A tryptophan on one of the target's helices stands out in this site, surrounded in the starting model by side chains from a nanobody's loops and framework. The target is a winged helix-turn-helix DNA-binding domain containing protein. Every structure and outcome here is a computational prediction, and none comes from an assay.

Target sequence: MVGPGLTPTDTANVLFQAWTRPFAIQSDFARLNAAVIAMAASDGLITTRLAAGLYGRRWLITPTGLRRLYVLWAEHGGQPETIEEPSDAE

Starting nanobody: QVQLQESGGGLVQAGGSLRLSCAASGRTSNIKIMGWFRQAPGKEREFVATILTDSGNTYYTDSVKGRFTISRDNAKNTVYLQMNSLKPDDTAVYYCAAITARTIAGGGIEISFYWGQGTQVTVSS

Computed backbone of the complex, before any changes:
């Protein structure tokens, strides 16, 4: 039923933002990426937790999320620059 | 478009040191993260170290903590990996990597990933 944005690239975008510039739970970025954020949070990749029993209003990457971002980078990022086809428009 | 060129690889005895360099060229103003991955024969490419260009924060895989140091020369768009106390297990092709990011309408983020061609590091016992 849900259409948008659950590709590895969409997940990487949310994890990257949560890592480098944690974003508000009520923000345009969060609304644009609601489905991805729901899945990432459910998988324990991002959290609002600051400490035991303390929760903020920004999405932060977790250690599990950071490991996942590195895997996504290694598997789905750009190829070494040796033999790129013209149709590879990334 | 970003191009990455590694240098500094080679053969070294266990316990030795090497310094890898990676020069970025092209549209480098959007680079937000630079780092190093490595791939040993028969293994998947694995994360080694990253540095965030805005904050300077660094991150390392556990097996290299205390031995490897990532740093960046902002004036030259160059990142370095100082590798000390090298072990045979560090033998691999080391790839420079970069992530670029730009903000798009509605506050979304567009990310692109770039790799260099790799430089061989061989640590003899």
């Amino acid at each position: 039923m849900v259409g948008p944005g659950l590709t590895p690239t969409d997940t990487a975008n949310v994890l990257f933002q949560a890592w480098t510039r944690p974003f508000a739970i009520q923000s345009d970025f969060a609304r644009l990426n609601a489905a991805v954020i729901a899945m990432a949070a459910s998988d324990g990749l991002i959290t609002t937790r600051l400490a035991a029993g303390l929760y903020g209003r920004r999405w932060l990457i977790t250690p599990t999320g950071l490991r996942r971002l590195y895997v996504l980078w290694a598997e789905h990022g750009g190829q070494p620059e040796t033999i790129e086809e013209p149709s590879d428009a990334e | 478009q970003v191009q990455l060129q590694e240098s500094g690889g080679g053969l070294v005895q266990a316990g030795g040191s090497l310094r890898l360099s990676c020069a970025a060229s092209g549209r480098t103003s959007n680079i937000k993260i630079m780092g190093w991955f490595r791939q040993a024969p028969g293994k998947e490419r694995e994360f080694v170290a990253t540095i965030l260009t805005d904050s300077g924060n660094t991150y390392y895989t556990d097996s290299v903590k205390g031995r490897f140091t990532i740093s960046r020369d902002n004036a030259k768009n160059t990142v370095y990996l100082q590798m000390n106390s090298l072990k045979p297990d560090d033998t691999a092709v080391y790839y420079c990597a970069a992530i670029t990011a730009r903000t798009i309408a509605g506050g979304g983020i567009e990310i692109s990933f770039y790799w260099g061609q790799g430089t061989q590091v061989t640590v003899s016992s």

Numbering runs sequentially along each chain, without an antibody scheme. The tryptophan is target W73, which forms an aromatic surface with F16, W19 and Y70. Each trial makes a change to the parent, the best design so far.

Trial 1 makes I111D in CDR3, where the isoleucine rests against target A12, N13 and F16. Modelled in complex, the variant seems a far weaker binder. It finds no reliable pose, probably because a charge is costly to bury on this largely nonpolar patch.

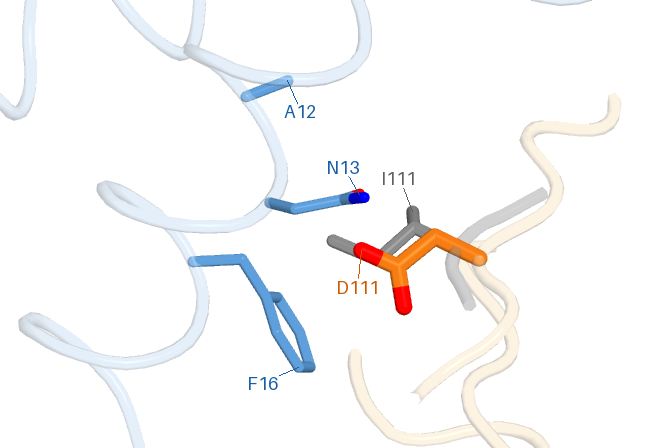
I111D laid onto the parent's pose, with the old side chain gray, the new one orange and target A12, N13 and F16 blue. Each close-up shows one of several predicted models, with close polar atoms joined by dashes; the text counts only contacts that most of the models share.

Trial 2, F113H, changes a CDR3 ring that lies against target W73 and G77. The change is predicted to destabilize the complex greatly. No dependable pose emerges, and histidine may be too small and polar to cover the tryptophan well.

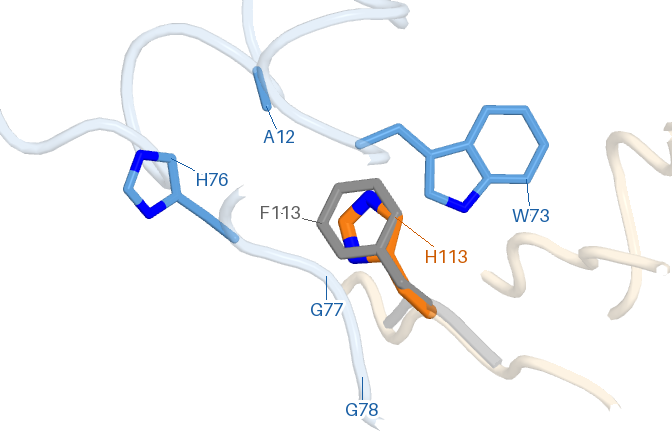
F113H laid onto the parent's pose, near target W73, H76 and G77.

Trial 3 is L52N in CDR2, where the leucine touches target W19 and T20. The likely effect, as computed, is weaker binding. The variant's placement is uncertain, but an amide is plausibly a poor substitute for hydrocarbon beside W19.

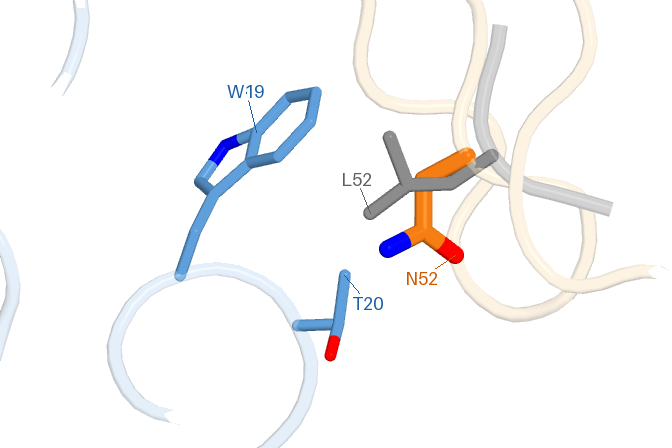
L52N with target W19 and T20.

Trial 4 makes K32R in CDR1, where the lysine leans on target F16. After this change, the target is expected to be bound better than by the parent. Arginine keeps F16 and reaches target R21, while binder I109 gains packing against target N13. The broad guanidinium group may add enough contact to outweigh the nearby like charge. K32R is carried forward.

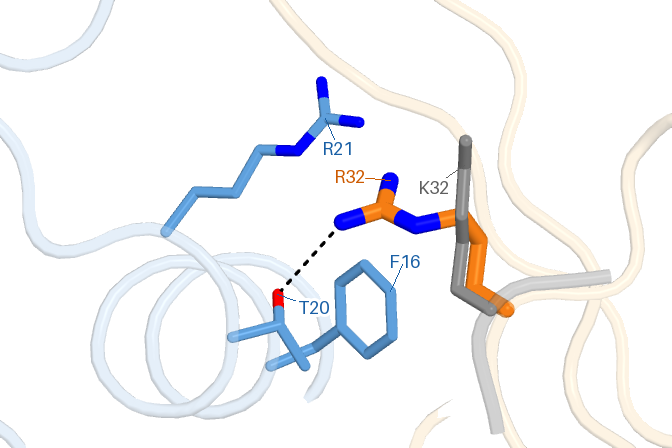
K32R with target F16, T20 and R21.

Trial 5, A101I, changes a CDR3 alanine in contact with target F16. The predicted verdict is a severely impaired binder. The model cannot place it with confidence, which suggests there is no room here for a larger, branched side chain.

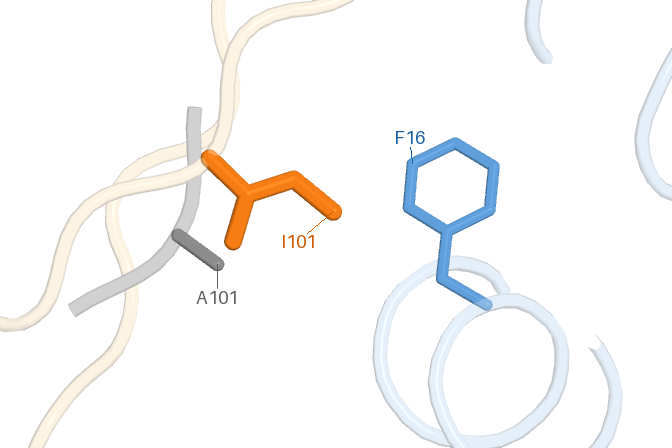
A101I with target F16.

Trial 6 is F113Y, at a CDR3 phenylalanine that now touches target W73 and H76. In the modelled complex, this variant appears to bind more strongly. Tyrosine keeps both contacts, and binder T50 gains packing against target Y70. Retaining the six-membered ring probably preserves the fit, though the contacts do not show what the hydroxyl adds. F113Y joins the parent.

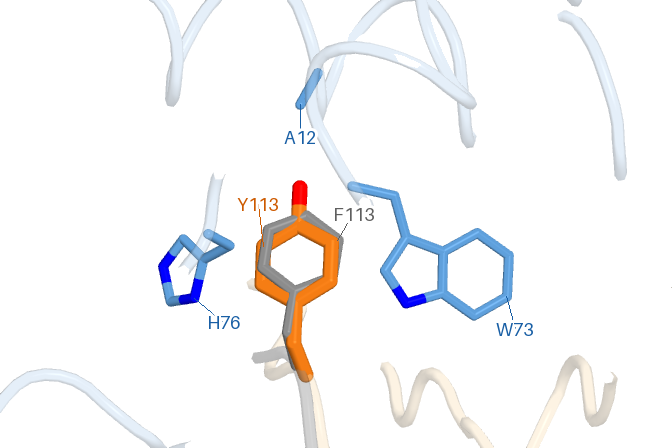
F113Y with target A12, W73 and H76.

Trial 7 makes I33V in CDR1, where the isoleucine sits among target F16, W19, T20 and W73. The computed outcome is a more stable complex. Valine gives up T20 but keeps the aromatic neighbours, so losing a carbon may relieve crowding. I33V is kept as well.

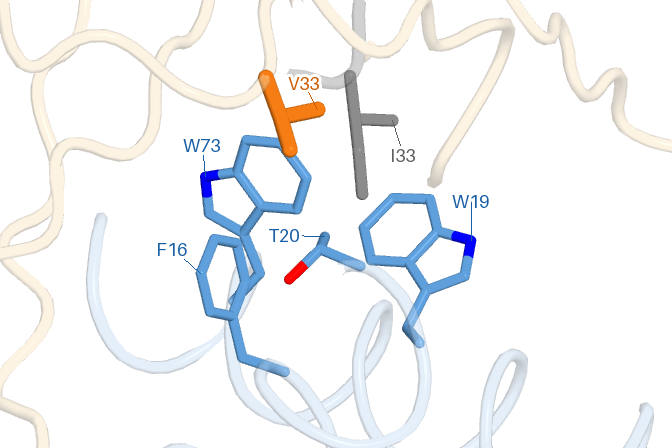
I33V with target F16, W19, T20 and W73.

Trial 8, D54S, changes the CDR2 aspartate that forms a salt bridge with target R21. Predicted binding gets neither stronger nor weaker, and the parent stays. Serine makes no lasting contact, and binder R32 also loses its packing against R21. The bridge may earn little more than it costs to pull the charges out of water.

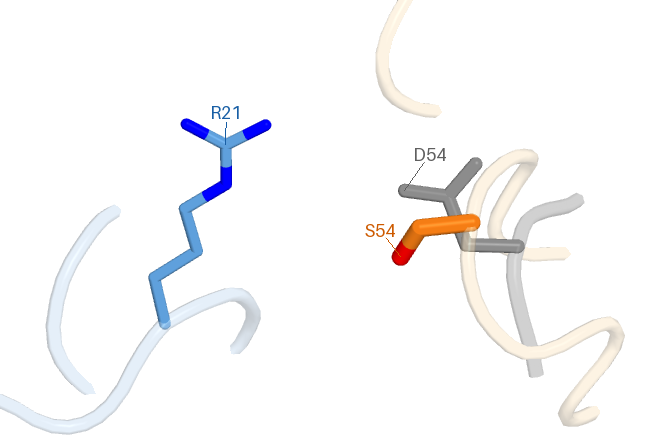
D54S with target R21.

Trial 9 is R32L, at the CDR1 arginine lying against target F16 and R21. The target is now expected to be bound far worse than by the parent. No trustworthy pose is found. Lysine and arginine both offer a long, flexible stem with a charged tip, and leucine may lack the reach or polarity needed.

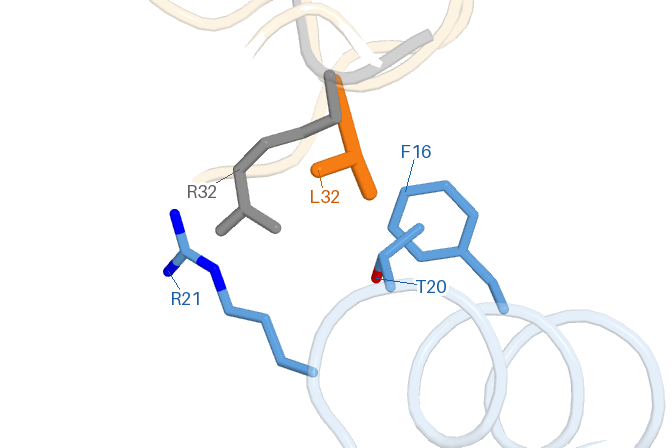
R32L laid onto the parent's pose, near target F16, T20 and R21.

Trial 10 makes E110R at a CDR3 glutamate with no persistent target contact. The model's verdict is an equivalent binder, so the change is not kept. Arginine only grazes target N13, and a side chain facing mostly solvent would explain why reversing the charge matters so little.

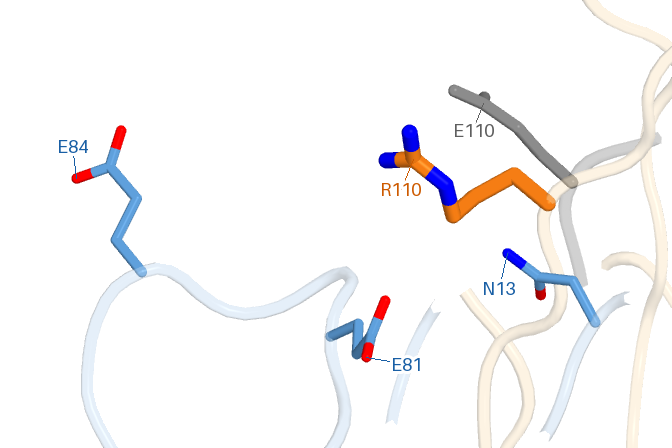
E110R with target N13, E81 and E84.

Trial 11, R27S, changes a CDR1 arginine that has no stable hold on the target. The modelled variant seems no different as a binder, and the parent stands. Serine also lacks a partner. Binder R32 gains a hydrogen bond to target T20, without evident benefit.

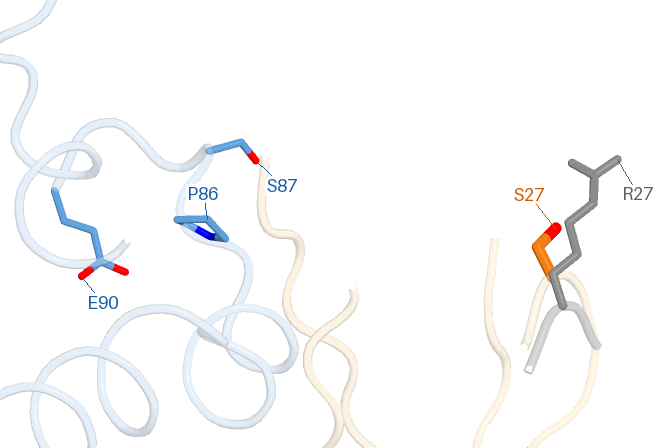
R27S with target P86, S87 and E90.

Trial 12 is Y113W, at the CDR3 tyrosine touching target W73 and H76. The change is predicted to destabilize the complex. Tryptophan contacts target A12, L69, W73 and G77, the pose shifts, and binder I111 picks up target N13. The larger ring probably pushes the nanobody out of its preferred seating, so new contacts need not mean a better fit.

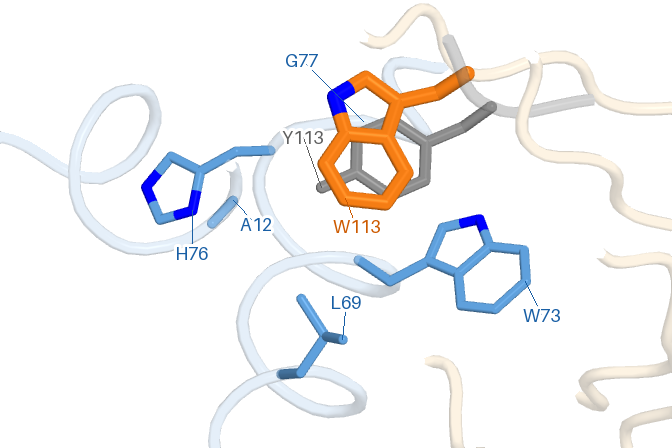
Y113W with target A12, L69, W73, H76 and G77.

Trial 13 makes D54G, again at the CDR2 aspartate paired with target R21. Computed binding stays about the same, and the aspartate is retained. Glycine has no steady partner, and binder R32 slips off R21. Together with the serine result, this suggests the salt bridge is dispensable.

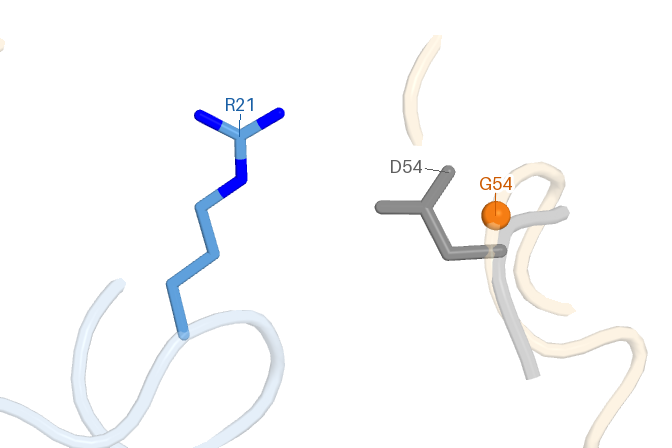
D54G with target R21.

Trial 14, S112D, changes a CDR3 serine that hydrogen bonds to target E84. The target is expected to be bound about as well as by the parent, which stays. Aspartate loses that bond, while binder R32 gains one to target T20. These may offset each other, or both may be minor.

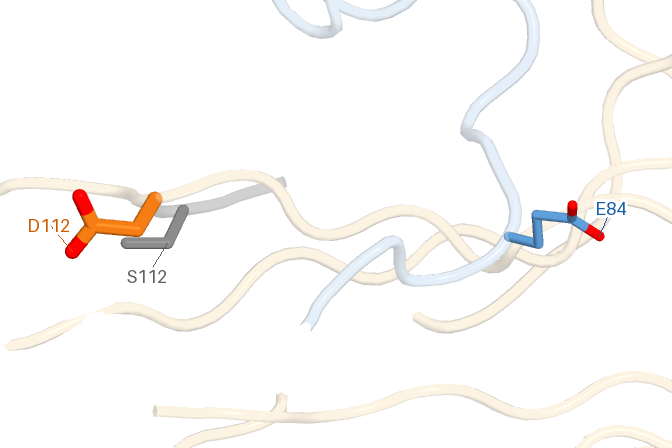
S112D with target E84.

Trial 15 is G107D in CDR3, where the glycine just brushes target F29 and L32. The prediction is an equivalent binder, and the change is set aside. Aspartate lies against target D28 despite their like charges, perhaps because water screens the repulsion at the edge of the site.

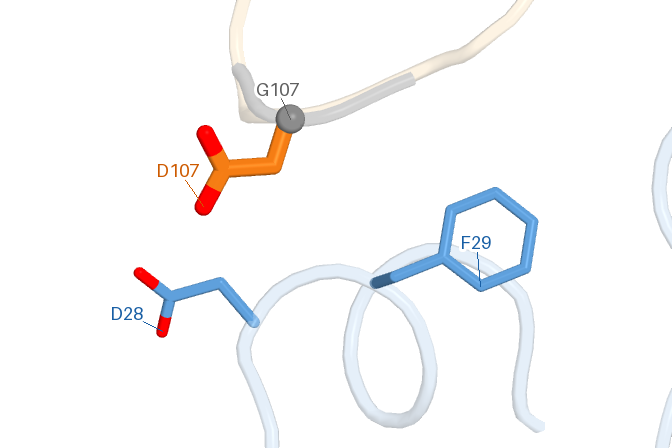
G107D with target D28 and F29.

Trial 16 makes S29Y at a CDR1 serine without a consistent target contact. Modelled with the target, the variant appears to bind much like the parent and does not replace it. Tyrosine finds no lasting contact either, so its added surface presumably goes unused.

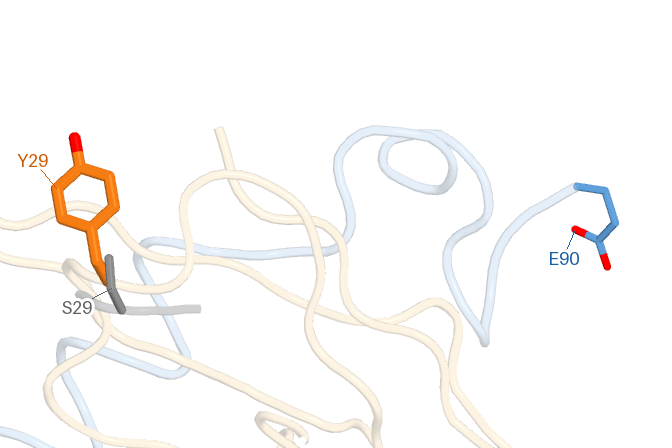
S29Y with target E90.

Trial 17, I99D, changes a CDR3 isoleucine nestled against target F16 and W73. The computed outcome is a greatly destabilized complex. No convincing pose remains, most likely because these rings cannot repay a carboxylate for the water it must shed.

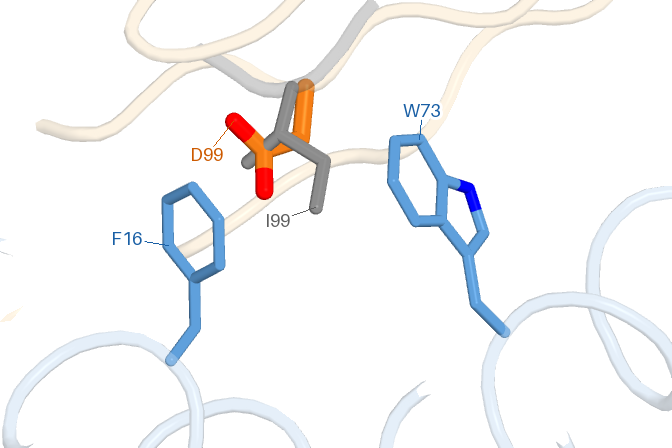
I99D with target F16 and W73.

The best design overall is K32R+I33V+F113Y. It is predicted to bind far better than the starting nanobody, and its interface is modelled with confidence.

Final sequence: QVQLQESGGGLVQAGGSLRLSCAASGRTSNIRVMGWFRQAPGKEREFVATILTDSGNTYYTDSVKGRFTISRDNAKNTVYLQMNSLKPDDTAVYYCAAITARTIAGGGIEISYYWGQGTQVTVSS

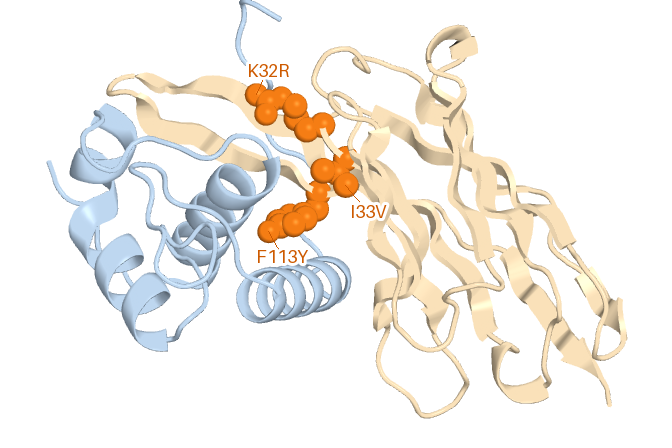
The final complex, with the target pale blue, the binder pale orange and the side chains from K32R+I33V+F113Y as orange spheres.

The predictions favor a binder that covers target F16, W19 and W73 with closely fitted, mostly nonpolar side chains. On the binder, that means isoleucine at 99 and 111, leucine at 52, a small alanine at 101, and valine over isoleucine at 33. Position 113 prefers a six-membered aromatic ring, with tyrosine the best tried, and position 32 a long, positively charged side chain, especially arginine. Binder F37, F47, T50, Y59, A97 and W115 extend the modelled interface around target W19, Y70 and W73, and I109 adds cover on target F16, but none of these is tested.

Binder positions 27, 29, 54, 107, 110 and 112 accept the changes tried, with no clear predicted gain. What the predictions disfavor is charge or polarity in place of the aliphatic contacts, extra bulk at 101, histidine or tryptophan at 113, and leucine at 32.